# Mutating a nanobody against a helical surface of a bacterial PIN domain

The site on this target, a bacterial PIN domain-containing protein, posed a problem of mixed chemistry. Its helices presented leucine, alanine, proline and glycine next to charged glutamate and arginine side chains. A binder had to cover the nonpolar surface while leaving those charges with either water or a suitable partner. All structures and binding outcomes described here were computed predictions, and none was measured.

Target sequence: MRILLDTHAFLWALMEPGQLSSRALGLLEDDSTEIMVSAASAWEIATKSRLGKLPGAKRVVADYPAALHGLGAMQLSITTEHALKAGMWPADHRDPFDRMLAAQSDWEKLPLVSCDPAMEQFDIEVIW

Starting nanobody sequence: EVQLVESGGGLVQPGGSLRLSCAASGFGFLFSFMSWVRQAPGKGLEWVATITGVIGDTYYVDSVKGRFTISRDNAKKSLYLQMNSLRAEDTAVYYCARVAGLLEYPRDINYIDHRGQGTLVTVSS

Structure prediction before any mutation:
């Protein structure tokens, strides 16, 4: 099963796995699960860490490839198609990182692992 | 079934070194915080060291800081304790342990939910 982590689920898997639901943790512990993490999450983490909004995340930014490797995650690049879909989506949600994650989830047919109720606006498969 | 199997204990002189190993199975090792705890003769359990999951942050009781190093190999599902500059007060049964609570209490014995049968370390002249 291939899944896309939202940014908080990714950070929790790295540093605070007790915050994951039993279902999310079970998926991440299953060796057959292919874990995808978006370049949008890298951008969000780097941005919020620089602004002082994610104090524990500086070590993730400092060696991002090691964080992906430690989790066994693959990076999902952003394409023009993802960006156009995120920008044009008629949902009322304004957070560009969330819009990108939703667009990639829908375009790539990757269930999104997220506990954020705002993701309901995007009509995508959300697991939690 | 959760299984934790310690090895590497033995008799060593003061100032010597030992390396303890723990093989883990039956649970999600990658996301579990892991600890070493010890029990000296006639005493209760004492927390020694904790290592977090994916990131691998380490914490030590003050009496072993600078002498002991906790590490893990997530691919082999193994936990280690390198013990250097051993002292007589380090004599104890050492247990590999899984932490039930995450992050806020990495050095609290009350959050250990499973431990192995232990390996004896004796530091004596």
């Amino acid at each position: 099963m291939r899944i896309l982590l939202d940014t908080h689920a990714f950070l929790w898997a790295l540093m605070e796995p007790g915050q994951l639901s039993s279902r999310a943790l079970g998926l991440l512990e299953d060796d057959s699960t292919e874990i995808m993490v978006s370049a949008a999450s890298a951008w969000e983490i780097a941005t919020k860490s620089r602004l002082g909004k994610l104090p524990g995340a500086k070590r993730v930014v400092a060696d991002y490839p090691a964080a992906l490797h430690g989790l066994g995650a693959m990076q999902l690049s952003i394409t023009t198609e993802h960006a156009l879909k995120a920008g044009m989506w008629p949902a009322d949600h304004r957070d560009p990182f969330d819009r990108m994650l939703a667009a990639q989830s829908d375009w790539e047919k990757l269930p999104l692992v997220s506990c954020d109720p705002a993701m309901e606006q995007f009509d995508i498969e959300v697991i939690w | 079934e959760v299984q934790l199997v310690e090895s590497g204990g033995g008799l060593v002189q003061p100032g010597g070194s030992l390396r303890l190993s723990c093989a883990a199975s039956g649970f999600g090792f990658l996301f579990s915080f892991m600890s070493w705890v010890r029990q000296a003769p006639g005493k209760g359990l004492e927390w020694v060291a904790t290592i977090t999951g994916v990131i691998g942050d380490t914490y030590y009781v003050d009496s072993v800081k600078g002498r002991f190093t906790i590490s893990r190999d997530n691919a082999k599902k193994s936990l280690y304790l390198q013990m250097n500059s051993l002292r007589a007060e380090d004599t104890a049964v050492y247990y590999c342990a899984r932490v039930a609570g995450l992050l806020e209490y990495p050095r609290d014995i009350n959050y250990i939910d499973h431990r192995g049968q232990g390996t004896l370390v004796t530091v004596s002249s």

Residues were numbered sequentially along each chain, without an antibody numbering scheme. In the starting model, all three binding loops (CDR1 to CDR3) reached the target. In CDR1, Phe31 lay against target Ala13, Pro17, Leu25, Leu28, Glu29 and Leu71, and Phe33 against target Pro17. In CDR2, Val54 covered target Leu14, Gly70 and Leu71, Ile55 met target Leu14 and Arg59, and Asp57 formed a salt bridge with that arginine. In CDR3, Leu102 rested on target Pro17 and Gly18, and Leu103 on target Glu16.

Each round applied mutations to the running best binder, initially this starting design, and compared the variant with it.

## Round 1: Asp57Phe

Asp57Phe was predicted to destabilize the complex severely. The mutation replaced the CDR2 carboxylate that paired with target Arg59 with a bulky, uncharged ring. The variant could not be placed reliably on the target, so its contacts were unknown. Lost charge complementarity, added bulk or both may have been responsible, and the starting design was retained.

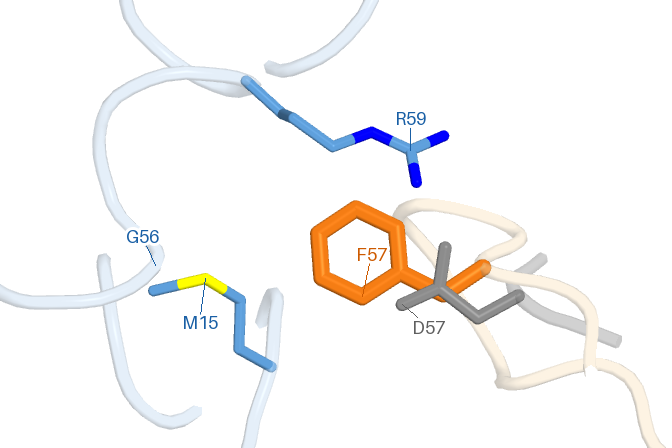
Binder Asp57Phe near target Met15, Gly56 and Arg59, with the old side chain in gray, the new one in orange and target residues in blue. In every panel, a dashed line is a polar contact in that particular model; the text follows the consensus of the predictions, so the two can differ.

## Round 2: Leu30Gln + Leu102Trp

With Leu30Gln + Leu102Trp, the complex was expected to form less readily, and the pair was dropped. In CDR1, Leu30 had grazed target Gly70, whereas Gln30 grazed target Leu28 and Glu29. In CDR3, Trp102 covered target Pro17 and Gly18 as leucine had, so the larger ring found no new partner. A salt bridge appeared between binder Lys77 and target Asp31 but did not rescue the variant. The loss could not be assigned to either mutation alone.

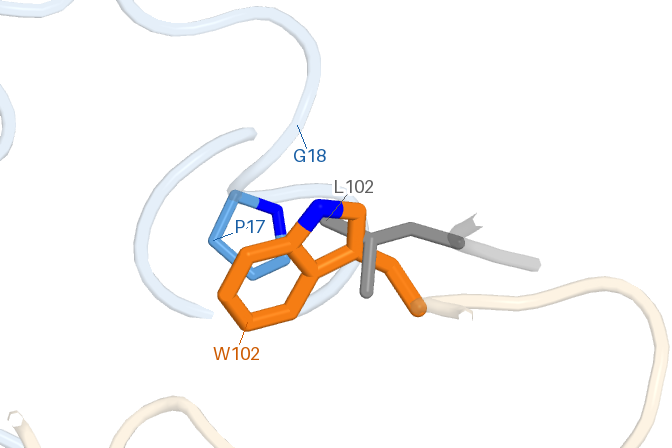
Binder Leu102Trp beside target Pro17 and Gly18.

## Round 3: Val99Thr

The Val99Thr variant was predicted to engage the target more strongly than the running best did, and it took that design's place. Neither residue at this CDR3 position held a persistent contact with the target, so the contacts did not explain the gain. Threonine kept valine's branched shape while adding a hydroxyl, which may have suited the base of the loop.

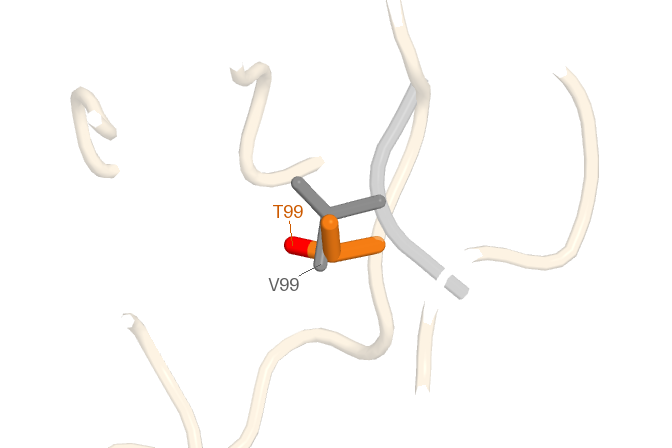
Binder Val99Thr, with no target residue near enough to be drawn.

## Round 4: Phe33Ile + Glu104Asp

With Phe33Ile + Glu104Asp, the design ranked far below the running best in predicted binding and was discarded. Ile33 lost the contact that Phe33 had made with target Pro17, and Asp104 lost a marginal CDR3 contact with target Glu16. Binder Leu102 also came away from target Gly18. A new hydrogen bond from binder Asn74 to the backbone of target Gly70 and a salt bridge from binder Lys77 to target Asp31 did not compensate.

Because aromatic faces stack well on proline rings, removal of Phe33 was a plausible cause, although it was not tested alone.

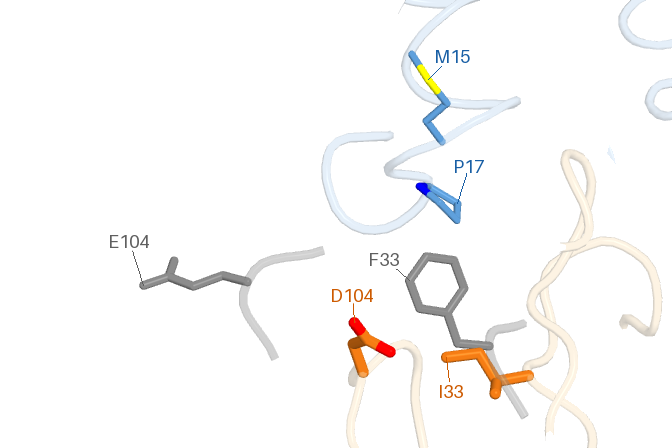
Binder Phe33Ile + Glu104Asp with target Met15 and Pro17.

## Round 5: Phe33Tyr + Asp57Ser

In this binder, Phe33Tyr + Asp57Ser sharply reduced predicted binding and was not kept. Tyrosine added a hydroxyl to the ring that had rested on target Pro17, while serine removed the charge opposite target Arg59. No dependable arrangement of the complex emerged. The result resembled that of Asp57Phe, consistent with a need for negative charge at binder position 57, but the tyrosine could also have contributed.

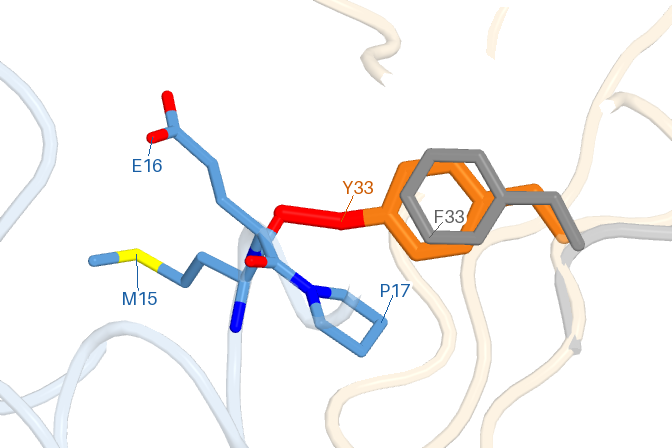
Binder Phe33Tyr near target Met15, Glu16 and Pro17.

## Round 6: Glu104Lys

The computed effect of Glu104Lys on binding was roughly flat, and the running best stood. Both side chains made only glancing contact with target Glu16. A positive charge near that glutamate could in principle have helped, so the result suggested that the two residues were too loosely associated for the reversal to matter.

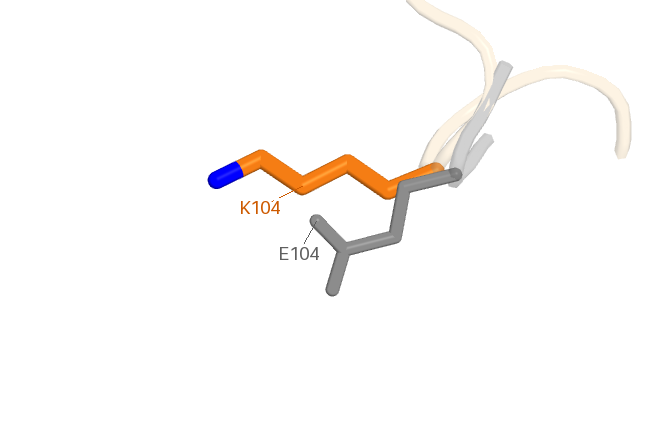
Binder Glu104Lys, with no target residue within drawing range.

## Round 7: Gly56Gln + Glu104Gln

Gly56Gln + Glu104Gln stabilized the modelled complex, and both mutations joined Val99Thr in the running best. Position 56 in CDR2 had no lasting target contact before or after, and Gln104 gave up the faint contact with target Glu16. No new interaction accounted for the gain. Replacing glycine may have restrained CDR2. Relief of repulsion from target Glu16 was a less convincing explanation, since lysine had also removed the negative charge without benefit. Neither mutation could be credited separately.

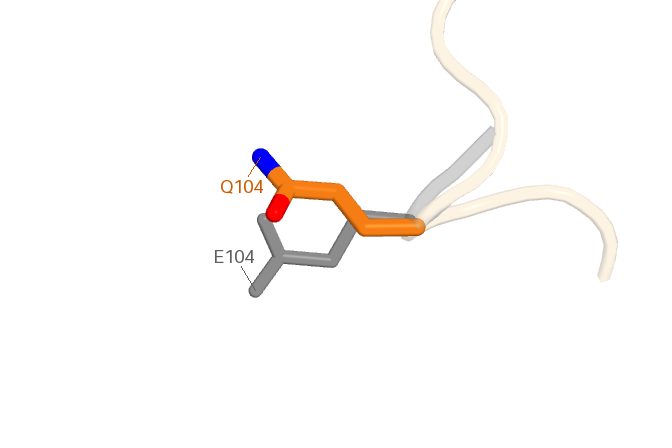
Binder Glu104Gln, with no target residue close enough to appear.

## Round 8: Asp57Glu

After Asp57Glu, the complex was expected to form about as readily as before, and aspartate was retained. The longer Glu57 lay against target Arg59 without forming the salt bridge. Binder Ile55 lost its contact with that arginine, while binder Leu103 gained one with target Met15. Set beside the phenylalanine and serine variants, this suggested that an acidic group near the arginine mattered more than an exact bridging geometry.

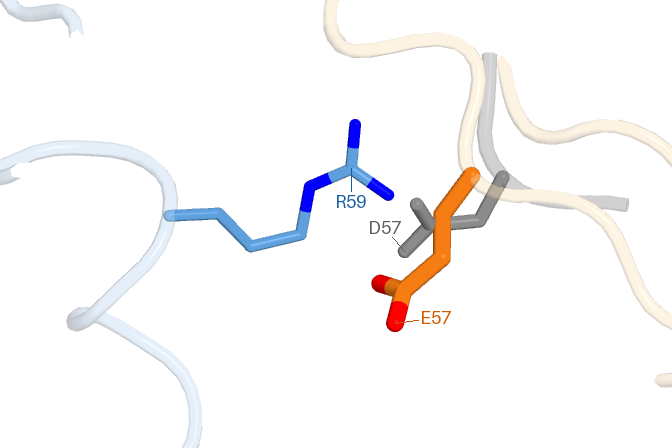
Binder Asp57Glu beside target Arg59.

## Round 9: Pro106Ala

The Pro106Ala variant was computed to bind more strongly than the running best, and the mutation was carried forward. Neither proline nor alanine at this CDR3 position engaged the target consistently, and binder Ile55 ceased to rest against target Arg59. The contacts therefore offered no explanation. Removing proline's backbone constraint may have let the loop settle more favorably.

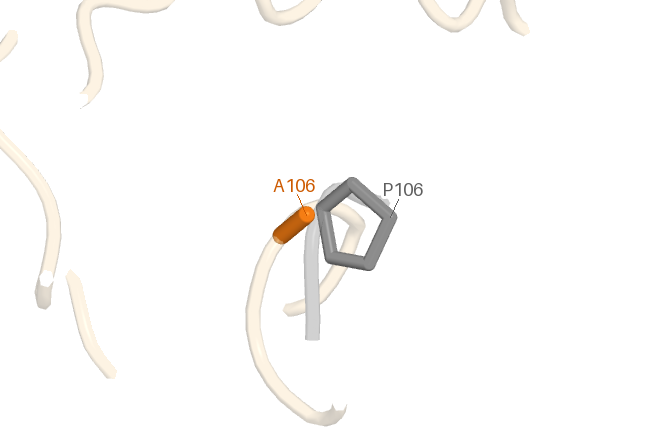
Binder Pro106Ala, with no target residue near enough to be shown.

## Round 10: Val54Tyr

Val54Tyr placed the design below the running best in predicted binding, so valine stayed. Val54 in CDR2 had fitted against target Leu14, Gly70 and Leu71. Tyrosine kept the first two, exchanged Leu71 for Ala67, and hydrogen-bonded to the backbone of target Ala66 and Ala67. The backbone of binder Gly28 also gained a hydrogen bond to target Glu29, but binder Ile55 lost target Leu14.

The large ring probably disturbed a close nonpolar fit. The added hydrogen bonds may have repaid little, since such bonds largely replace ones made with water.

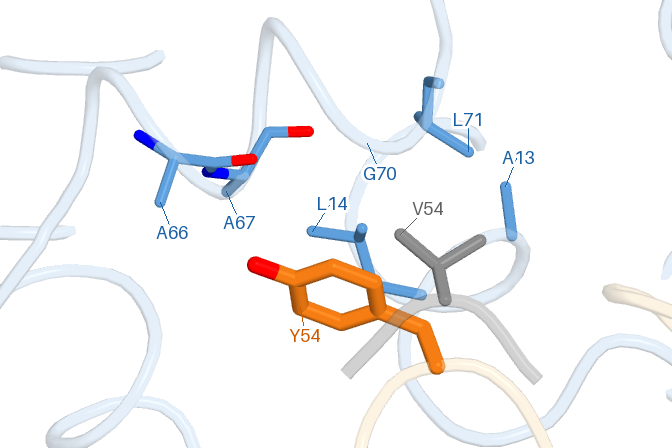
Binder Val54Tyr among target Ala13, Leu14, Ala66, Ala67, Gly70 and Leu71.

## Round 11: Phe31Val

Phe31Val greatly weakened predicted binding and was rejected. The CDR1 ring had been seated against target Ala13, Pro17, Leu25, Leu28, Glu29 and Leu71. Valine no longer reached target Leu28 and only skimmed the others. Binder Ile55 also lost a contact it had by then acquired with target Met15. A short branched side chain was apparently unable to fill this broad, mostly nonpolar patch, despite being hydrophobic.

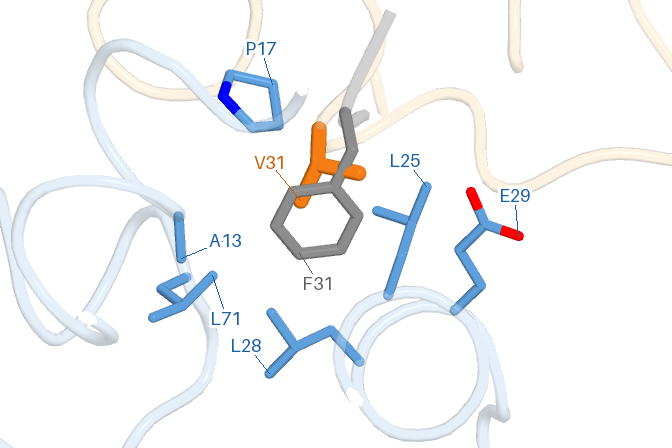
Binder Phe31Val among target Ala13, Pro17, Leu25, Leu28, Glu29 and Leu71.

## Round 12: Leu102Pro

Against the running best, Leu102Pro was computed to be unfavorable for binding, and leucine was kept. By this stage Leu102 lay on target Gly18 and Gln19, and neighboring binder Gly101 shared a backbone-to-backbone hydrogen bond with target Gly18. Proline abolished both the side-chain contacts and that bond. Its short reach and constrained backbone probably kept this part of CDR3 from lying along the target.

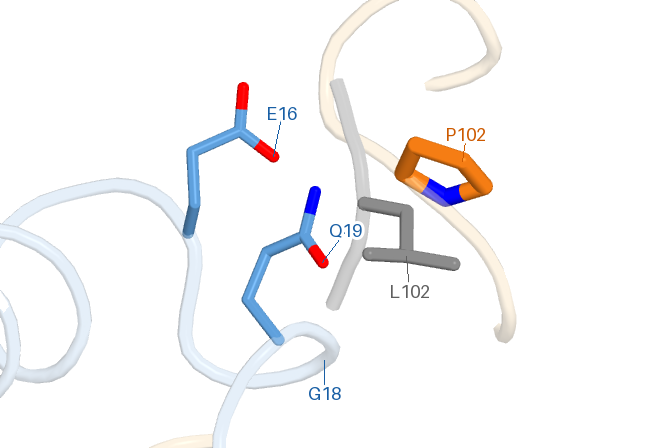
Binder Leu102Pro near target Glu16, Gly18 and Gln19.

## Round 13: Val54Ile

Val54Ile left the predicted stability of the complex essentially unchanged and was not adopted. Isoleucine covered target Leu14, Gly70 and Leu71 just as valine had, while binder Phe31 lost target Ala13 and binder Ile55 lost target Met15. The site appeared to accommodate an extra carbon on a similarly branched side chain without rewarding it.

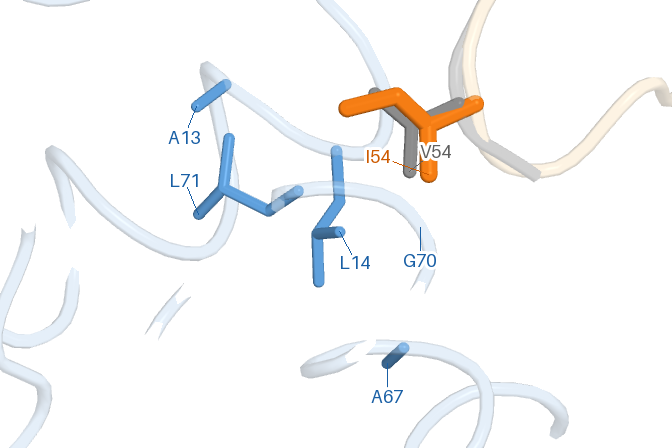
Binder Val54Ile with target Ala13, Leu14, Ala67, Gly70 and Leu71.

## Round 14: Phe33Ile + Leu102Thr

With Phe33Ile + Leu102Thr, the complex was predicted to form far less readily, and the running best remained. Ile33 failed to hold target Pro17, and Thr102 left target Gly18 and Gln19. The hydrogen bond from binder Gly101 to target Gly18 disappeared, as did the contacts of binder Ile55 with target Met15 and binder Leu103 with target Glu16.

The binder thus seemed to loosen along a continuous stretch of the target. Both variants containing Phe33Ile had fared very poorly, which implicated the missing ring without isolating it.

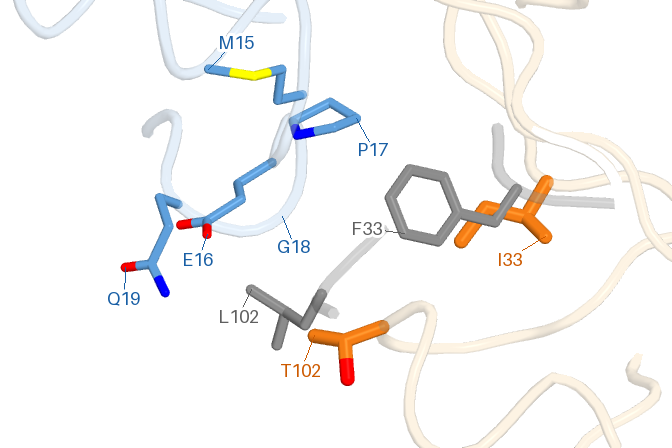
Binder Phe33Ile + Leu102Thr along target Met15, Glu16, Pro17, Gly18 and Gln19.

## Round 15: Phe31Leu + Val54Thr

The Phe31Leu + Val54Thr variant was modelled as engaging the target less strongly than the running best did, and it was set aside. Leu31 retained target Pro17, Leu25, Leu28 and Glu29 but lost Ala13 and Leu71, preserving more of the ring's fit than valine had. Thr54 kept target Leu14, Gly70 and Leu71 while bringing a hydroxyl to that nonpolar surface. Incomplete filling, the cost of burying a polar group, or both could have explained the decline.

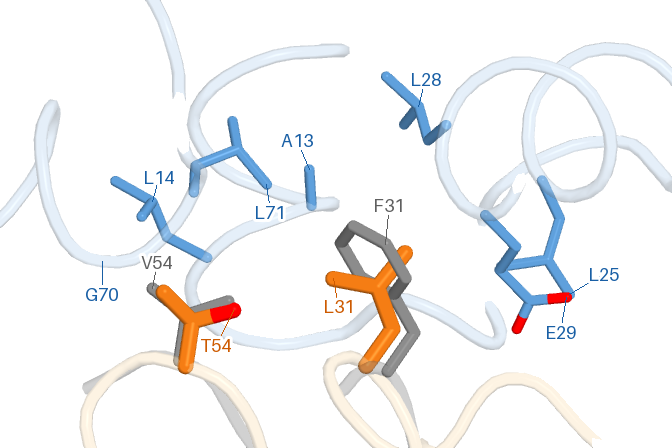
Binder Phe31Leu + Val54Thr with target Ala13, Leu14, Leu25, Leu28, Glu29, Gly70 and Leu71.

## Round 16: Ile55Leu

Ile55Leu did not appreciably alter predicted binding, and isoleucine stayed. Ile55 in CDR2 had lain against target Leu14 and Met15, with its backbone hydrogen-bonded to target Arg59. Leucine kept both nonpolar partners and leaned on the arginine in place of that bond. Either isomer seemed to supply adequate hydrophobic bulk.

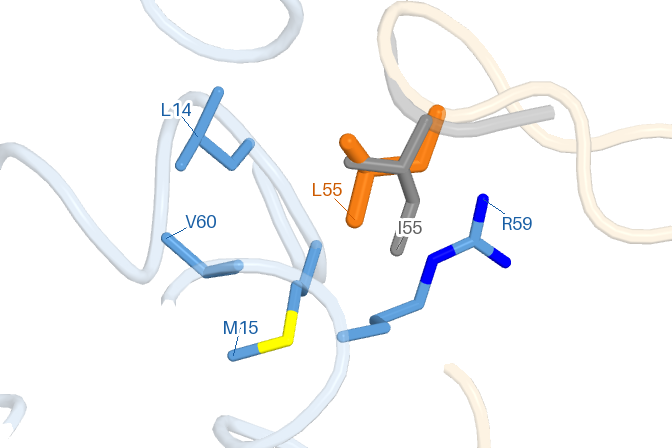
Binder Ile55Leu near target Leu14, Met15, Arg59 and Val60.

## Round 17: Leu30Gly

The computed outcome of Leu30Gly was negative for binding, and the mutation was not kept. Leu30 had only brushed target Gly70, and glycine made no stable contact. However, adjacent binder Phe31 lost target Ala13 and Pro17. Leucine may therefore have helped to position that ring, a role that flexible glycine would fill poorly. The earlier decline with Leu30Gln + Leu102Trp was compatible with this reading.

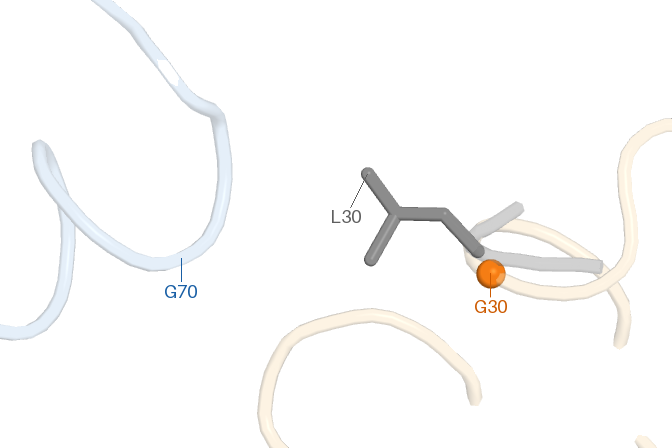
Binder Leu30Gly beside target Gly70.

## Final design: Gly56Gln + Val99Thr + Glu104Gln + Pro106Ala

The best design overall combined the mutations from rounds 3, 7 and 9. It ranked far above the starting nanobody in predicted binding, and its interface was modelled with confidence. None of the substituted residues made sustained contact with the target, which suggested that they acted indirectly, perhaps through loop conformation.

Final sequence: EVQLVESGGGLVQPGGSLRLSCAASGFGFLFSFMSWVRQAPGKGLEWVATITGVIQDTYYVDSVKGRFTISRDNAKKSLYLQMNSLRAEDTAVYYCARTAGLLQYARDINYIDHRGQGTLVTVSS

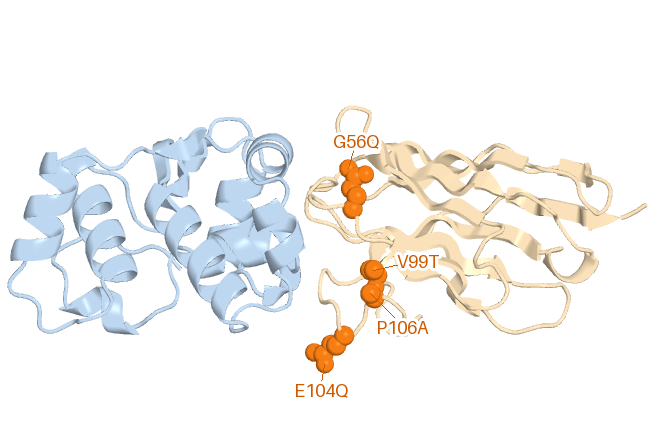
The final complex, with the target in pale blue, the binder in pale orange and side chains that differ from the start as orange spheres.

## What the predictions favored at this site

The predictions favored a hydrophobic core built around binder Phe31, whose ring spanned the patch lined by target Leu25, Leu28 and Leu71. They also favored Phe33 against target Pro17, although that evidence came only from paired mutations. In CDR2, the preferred residues were valine or isoleucine at position 54, isoleucine or leucine at 55, and an acid at 57 facing target Arg59. In CDR3, they favored Leu102 on target Gly18 and Gln19, with the Gly101 backbone hydrogen bond intact. Binder Leu103 met target Glu16 but was never varied.

The predictions argued against shrinking the binder's CDR1 rings and against glycine at position 30, tyrosine at 54, an uncharged residue at 57 or proline at 102. Extra hydrogen bonds and salt bridges did not make up for disrupted nonpolar contacts. The favored course was to preserve the side chains that carried the interface and to vary the loop positions around them, sparing those, such as Leu30, that appeared to support a contacting neighbor.